Target, cytoplasmic aspartate--tRNA ligase of eukaryotic origin: MLPLLIDDAARPEHEVGDGLSTVNQDVRLDNRILDLRTSTNQAIFKLEAGVVHVYRRSLERRGFVEIHTPKIIPAASEGGANVFEVSYFKGSAYLAQSPQFYKQMAIAADFDRVFTIGSVFRAEDSNTHRHLCEFIGLDFEMAFNYHYHEVLDVIGELFVELFKGLQQEYADEIKTIDRQFPCEPFRFLEPSLRINFSEGVQLLRDNGVEMGDEEDLSTANEKLLGKIIRQKYDTDFYILDKFPLAVRPFYTMPDPDNPKYSNSYDLFMRGEEIMSGAQRVHDPEFLIERIKHLGIGNESYSYKKSLIFSISIPFTCKLDPNKMKSYIDSFRYGAPPHAGGGIGLERVTMLFLGLNNIRKTSLFPRDPKRVSP

Starting minibinder, 63 residues: MKITVLQTRNNRLLYFLDGKAIGSERGLAIIKQNKDTPIVLVKDGEATTITYEEFMEHYESLR

Co-folded model of the target and the binder:
């Protein structure tokens, strides 16, 4: 007797009743192999493979080179909490939270335009609808000559091609999924909508939100802003540019014309973040100053939190300045200005399809409560 | 003061001040603030000394 009936796992909510049932998420995930046999799940993961296919195709056509970065690394690269430490022979290493240092070192090595597809690991101790401890990062980095908006233009085109490609090449899969999980079609503009962070704050204030100019968006405010944007511009996708410097990582380039802001951006689908990116600091002396200012390399709090808001939980970041030497030295040899970002594959798929939990787009999810199957 | 600009095979400009690498925004600002200082452009393994005006023309040609 199978522990999960495929007919129950495939049943749309509106057909439940009169002896017909459905399967809750924990039962699906405990019996994931059987759950995956449904036509809905087959279609979801075919479409998610399509996200990777269109992403790779679009970037390769633009001269990007696919690279593969190490996942076992000597130090946490992001300066944050939430890193997995592993035993490494007679010492320790860490599971990569992103390919950040290595994609930038590749730019400094004159690869010019790079992308990677691979696992990233975050020891996120929150069990939400959108968080995983292991997920697939779609990361890229690009050199430019004049302005980082050259890179944002590429990003905007990439996502338009992605949404068109999914709708055109995976229409049957979208239809199959819609039978079990109905959702309004994903709306997007061509060219993509881009607004400044300060304009986003003003839209929120116009809708009754009280917040500071340099205050980061809460999850609730991101969701509300997404609703405002959808109503005003008829789009589920937009780019929010010029984030406050104080809420961004140490390697983020300040806006030279307005230094309390930065040359950084986040991308949103249906009011949820799917990508974070920025122009990187490539001046070696300025990079060292940013690292010292934030206290990275000493046993200290995350200065990002202490510089912006009160420290909520103290955490010692185990950054060793000697382990950052290769990264810093790469800029001492001369490096071009460059920008890029990191995209969450499972989150893009979830939000494109309007699904309510990221575990529906992770084949074998990892979260604080699940390390199997 | 010695301003050197290295052009990579991908037509990126790397800026050096007195032999030390600097960021592109700082490098361009220094060049614009010191228009009488000659610039050593290194391209395809050859170094040429050019004027501010020659550099800015070259810089704009890479758009």
């Amino acid at each position: 007797m199978l522990p999960l009936l495929i007919d129950d796992a495939a049943r749309p909510e509106h057909e439940v009743g009169d002896g017909l049932s459905t399967v809750n998420q924990d039962v699906r995930l405990d019996n994931r192999i059987l759950d995956l046999r449904t036509s809905t799940n087959q279609a979801i993961f075919k479409l998610e493979a399509g996200v990777v296919h269109v992403y790779r195709r679009s970037l390769e056509r633009r001269g990007f080179v696919e690279i593969h970065t190490p996942k076992i690394i000597p130090a946490a690269s992001e300066g944050g909490a939430n890193v997995f430490e592993v035993s490494y022979f007679k010492g320790s290493a860490y599971l990569a939270q992103s390919p950040q240092f290595y994609k930038q070192m590749a730019i400094a090595a004159d690869f010019d335009r790079v992308f990677t597809i691979g696992s990233v690991f975050r020891a996120e101790d929150s069990n939400t609808h959108r968080h995983l401890c292991e997920f697939i990062g779609l990361d890229f980095e690009m050199a430019f000559n004049y302005h980082y908006h050259e890179v944002l233009d590429v990003i905007g085109e990439l996502f338009v091609e992605l949404f068109k490609g999914l709708q055109q090449e995976y229409a049957d899969e979208i239809k199959t999924i819609d039978r079990q999980f109905p959702c309004e079609p994903f709306r997007f503009l061509e060219p993509s909508l881009r607004i400044n962070f300060s304009e986003g704050v003003q839209l929120l204030r116009d809708n009754g939100v009280e917040m500071g100019d340099e205050e980061d968006l809460s999850t609730a405010n991101e969701k509300l802003l997404g609703k405002i944007i959808r109503q005003k511009y008829d789009t589920d996708f937009y780019i929010l540019d010029k984030f406050p410097l104080a809420v961004r990582p140490f390697y983020t380039m300040p806006d030279p014309d307005n230094p309390k802001y930065s040359n950084s951006y986040d991308l949103f689908m249906r009011g949820e973040e799917i990508m974070s990116g920025a122009q990187r600091v490539h001046d070696p002396e300025f990079l060292i100053e940013r690292i010292k200012h934030l206290g990275i390399g000493n046993e200290s709090y995350s200065y990002k939190k202490s510089l912006i808001f009160s420290i909520s939980i103290p955490f010692t970041c185990k950054l060793d300045p000697n382990k950052m030497k290769s990264y810093i030295d790469s800029f001492r040899y001369g490096a071009p200005p460059h920008a890029g970002g990191g995209i969450g594959l499972e989150r893009v798929t979830m939000l494109f399809l309007g699904l309510n939990n990221i575990r529906k787009t992770s084949l074998f999810p990892r979260d604080p409560k699940r390390v199997s199957p | 003061m010695k301003i050197t600009v290295l052009q990579t095979r991908n037509n990126r400009l790397l800026y050096f001040l007195d032999g030390k690498a600097i960021g592109s925004e700082r490098g361009l600002a220094i060049i614009k603030q010191n228009k009488d200082t000659p610039i050593v452009l290194v391209k395809d393994g050859e170094a040429t000394t050019i004027t501010y005006e020659e550099f800015m023309e070259h810089y704009e040609s890479l758009r």

The site was formed mostly by target loops: an acidic stretch at D110 and D112, the segment from A143 to Y146, the run from H282 to E285, and a largely nonpolar surface from Y333 to P337. The binder approached it with a pair of strands, two helices and the adjoining loops. All structures and binding outcomes here came from computation, and none was measured. Each variant carried one mutation and was compared with the template, the best design at that point. Residues numbered above 63 always belong to the target.

The N10H variant was set against the starting design, and its predicted binding was superior. In the binder's first loop, asparagine had hydrogen-bonded to both the side chain and the backbone of target D110 while resting against D112. Histidine kept the backbone bond and lay against both aspartates, so its broader ring may have covered this acidic patch better. N10H entered the template.

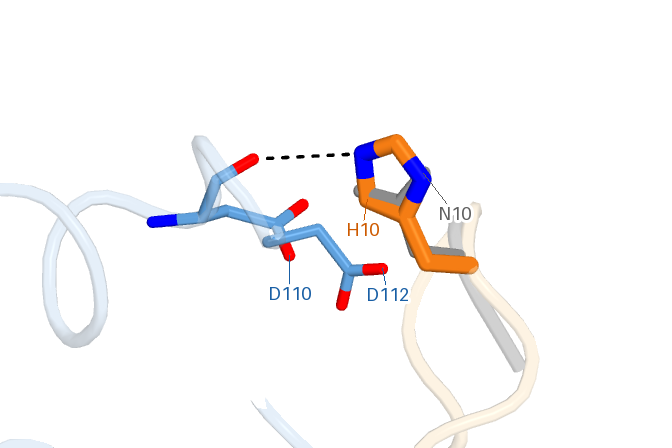
N10H beside target D110 and D112, with the old side chain in gray, the new one in orange and target residues in blue. The close-ups each come from a single predicted structure, whose polar contacts are dashed; the text follows the consensus of the predictions, so the two can differ.

Introduced into the template, F16I produced a large loss in predicted binding. The phenylalanine, on the second strand, had lain against target Y333 and G334, whereas isoleucine made no lasting contact. A flat ring suits the exposed backbone of a glycine, and the shorter, branched side chain probably could not reach it.

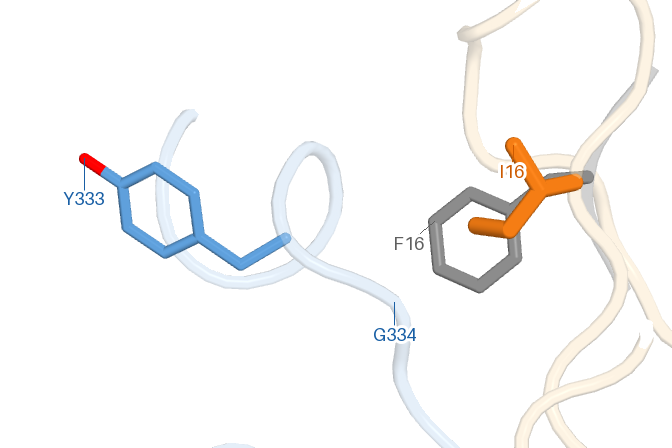
F16I with target Y333 and G334.

The binder with R12K was predicted to be a much weaker hit than the template. From the second strand, arginine had formed a salt bridge with target D112, hydrogen-bonded to N145 and the A143 backbone, and nestled against A143, F144 and P336, despite the like charge of R113 nearby. Lysine held none of these contacts. Charge alone was evidently insufficient, which suggested a need for the planar guanidinium group and its several hydrogen-bond donors.

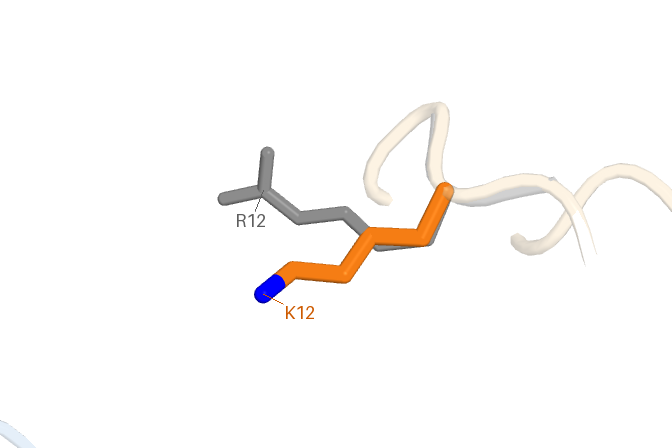
R12K, with the old binder laid onto the new pose and no target residue close enough to be drawn.

Under L62F, the computed affinity moved upward. Near the end of the second helix, leucine had engaged target Y146 only through a backbone hydrogen bond. Phenylalanine preserved that bond and also settled against the tyrosine, an aromatic pairing that plausibly accounted for the gain. L62F joined N10H in the template.

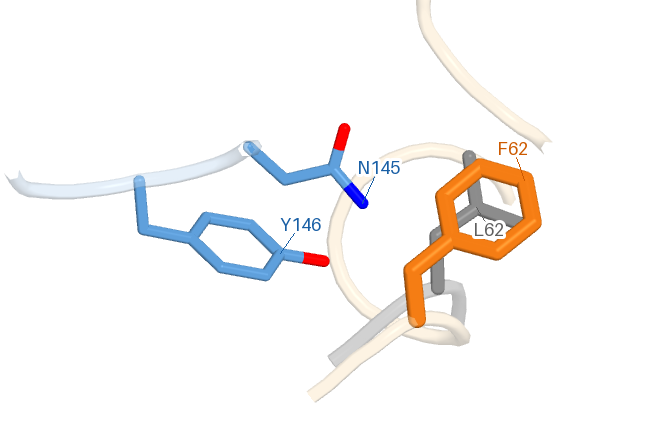
L62F with target N145 and Y146.

With I22F in place, the target was predicted to be engaged far worse than by the template. This loop isoleucine had only grazed target D283 and P284, and phenylalanine merely brushed D283. Binder R26 gained contact with D283, while the template's hydrogen bond from E25 to target Q279 disappeared. These small shifts did not explain so large a loss, although the ring may have disturbed the loop leading into the first helix.

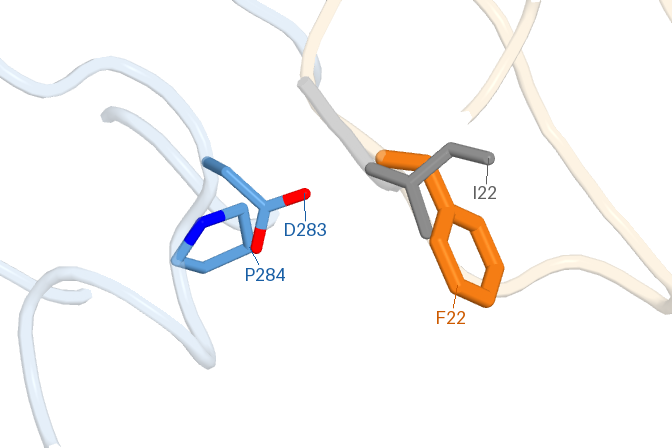
I22F with target D283 and P284.

The L14F variant proved far inferior to the template in modelled binding. Both side chains at this second-strand position rested on target G334, A335 and P336, but the larger one caused losses elsewhere. Binder R9 no longer lay against D110, R12 drew away from F144, and R26 lost its salt bridge to E285. The ring probably propped the binder out of its close fit.

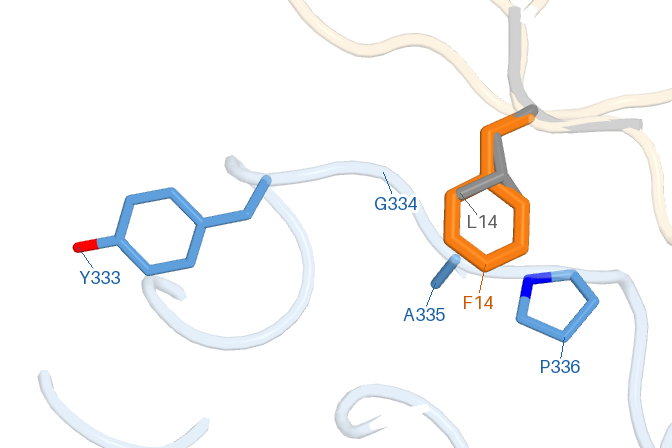
L14F with target Y333, G334, A335 and P336.

T8K, on the first strand, brought a steep fall in predicted binding. Threonine had sat against target D110, and lysine formed a salt bridge with it. However, binder R9 exchanged its own salt bridge and close contact with D110 for a hydrogen bond to that residue's backbone, and H10 lost its backbone bond there. The added charge seemed to compete with its neighbors for one aspartate, although this may not account for the whole loss.

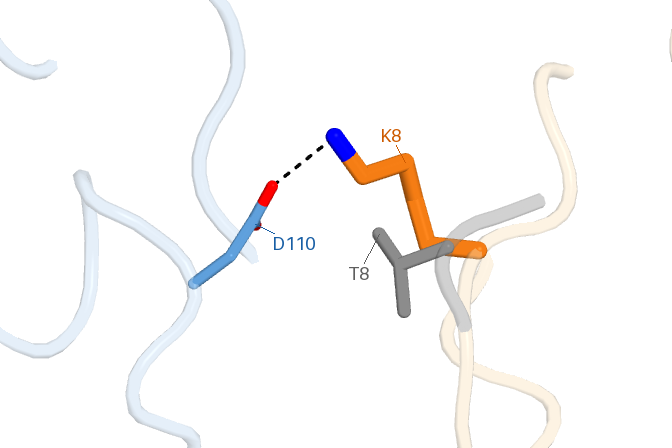
T8K with target D110.

The binder carrying L13A was a far weaker predicted hit. This second-strand leucine had made only glancing contact with target N145, and alanine made no persistent contact. Binder F62 also came away from Y146, suggesting that the leucine served indirectly, perhaps by supporting the second helix against the strand.

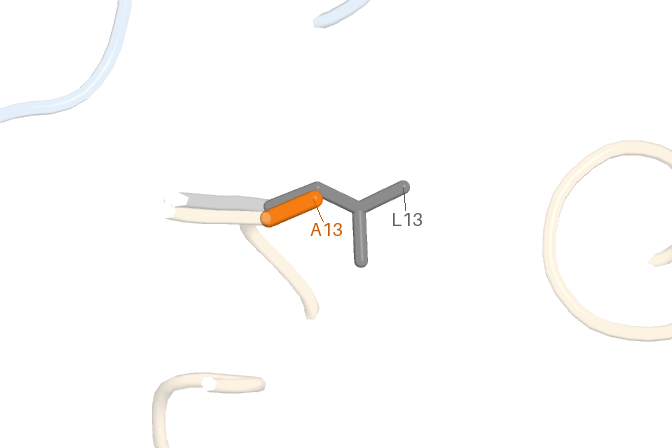
L13A, with no target residue close enough to be drawn.

Under R9K, the predicted affinity hardly moved. Lysine in this loop stayed against target D110 but lacked arginine's salt bridge. Binder H10 switched its hydrogen bond from the backbone of D110 to the side chain, and R12 lost contact with F144. Either the salt bridge contributed little or the rearrangement offset its loss. The template retained R9.

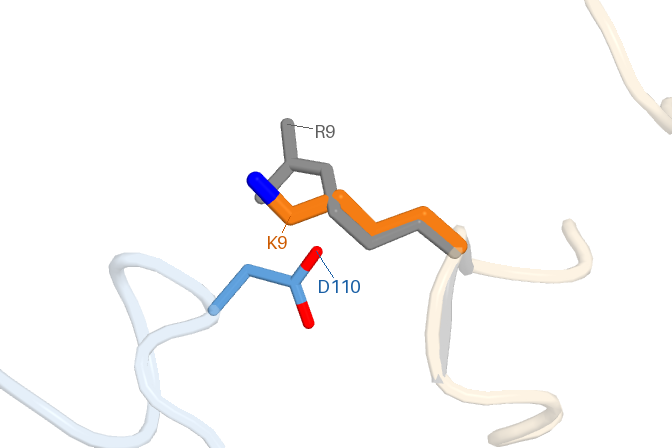
R9K with target D110.

With E60K in place, the target was engaged about as well as by the template, according to the prediction. Glutamate and lysine alike only skimmed target Y146 from the second helix. The charge reversal was probably tolerated because the position lay at the margin of the interface, and it was not carried forward.

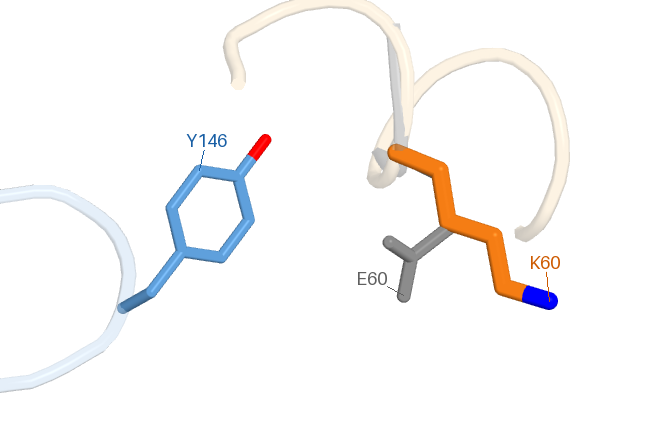
E60K with target Y146.

Set against the template, the Y59D variant showed inferior predicted binding. The tyrosine, in the second helix, had leaned on target Y146 and formed a backbone hydrogen bond with it. Aspartate kept neither interaction, and the contacts of binder F62 with Y146 and E25 with Q279 also lapsed. A short, charged side chain appeared to be a poor replacement within this aromatic cluster.

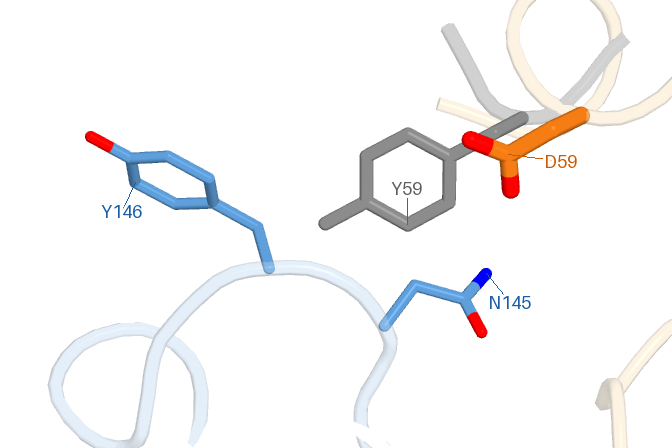
Y59D with target N145 and Y146.

Introducing E25D produced essentially no net change in computed binding. In the first helix, the shorter aspartate gave up glutamate's hydrogen bond to target Q279 and came only marginally within reach of M253. That bond therefore seemed dispensable, but with nothing gained the template kept E25.

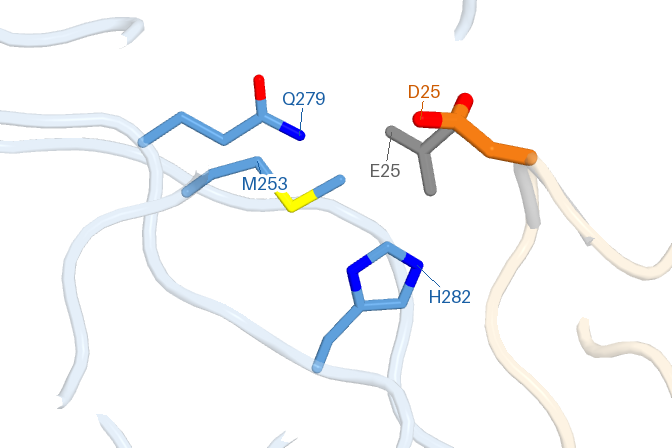
E25D with target M253, Q279 and H282.

The A21T binder was predicted to be a much weaker hit. Alanine in this loop had fitted against target R332. Threonine touched P284 and hydrogen-bonded to the R332 backbone, but binder F16 lost its hold on Y333 and G334, and the salt bridge from R26 to E285 broke. The branched side chain probably took up too much room, gaining local contacts at the expense of more valuable ones.

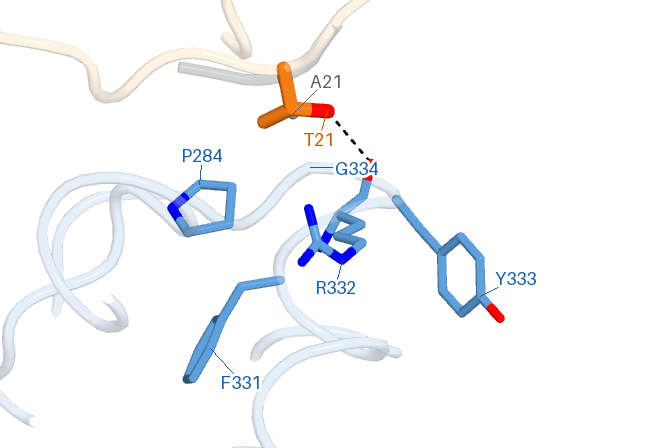
A21T with target P284, F331, R332, Y333 and G334.

Under E25R, the modelled affinity moved downward. Arginine abandoned the hydrogen bond to target Q279 and reached toward P256, while binder R12 gained contact with N145. Aspartate had shed the same bond without penalty, so the likelier cause was the added length or positive charge, though the contacts did not settle the matter.

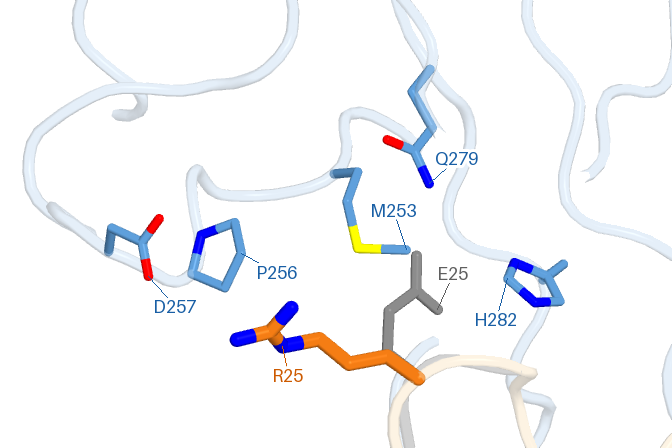
E25R with target M253, P256, D257, Q279 and H282.

With R12A, predicted engagement of the target was far worse than with the template. Alanine could offer neither the salt bridge to target D112 nor the reach to A143, F144 and P336, and the binder could no longer be placed reliably on the target. Together with the lysine variant, this pointed to arginine as an anchor for the whole interface.

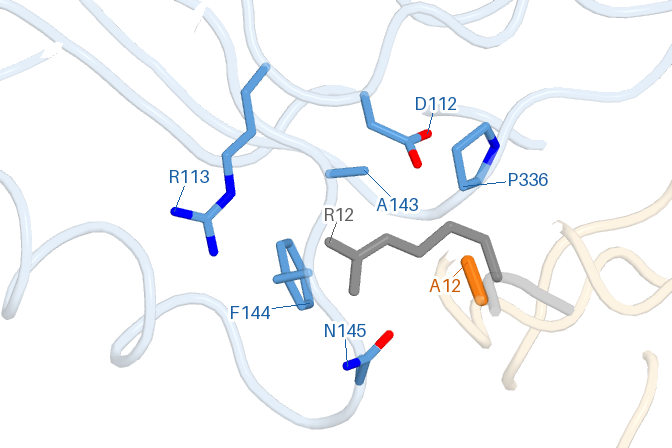
R12A with target D112, R113, A143, F144, N145 and P336.

The A21G variant was compared with the template, and its predicted binding was inferior. Glycine replaced alanine's contact with target R332 by a hydrogen bond between the two backbones. Binder E25 lost its bond to Q279, R26 its salt bridge to E285, and Y59 its backbone bond to Y146. Glycine may have loosened the loop, and since threonine had fared worse still, a lone methyl group seemed the best fit of the three.

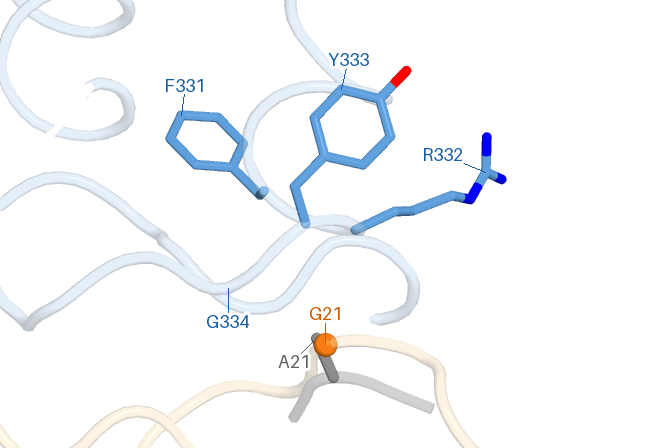
A21G with target F331, R332, Y333 and G334.

The best design overall combined N10H and L62F. Its interface was modelled with confidence, and its predicted binding was far better than that of the starting design.

Final design: MKITVLQTRHNRLLYFLDGKAIGSERGLAIIKQNKDTPIVLVKDGEATTITYEEFMEHYESFR

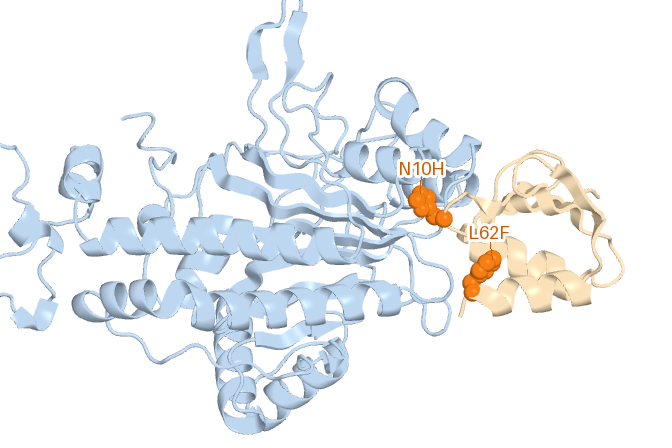
The whole final complex, with the target in pale blue, the binder in pale orange and the side chains changed from the start as orange spheres.

The predictions favored a binder anchored by arginine at position 12, between target D112, A143, F144 and P336. Along the same strand, they favored leucine at 14 against G334 to P336 and phenylalanine at 16 against Y333 and G334. Aromatic side chains at 59 and 62 suited target Y146, histidine at 10 suited D110 and D112, and alanine at 21 suited R332. Binder S24 and R26 supplied polar contacts to H282, D283 and E285, but were never varied.

The models disfavored extra bulk at 14, 21 and 22, trimming at 13 and 21, any tested replacement of R12, lysine at 8 and arginine at 25. They tolerated lysine at 9 or 60 and aspartate at 25. In general, a new contact was predicted to help only where the surrounding fit was preserved.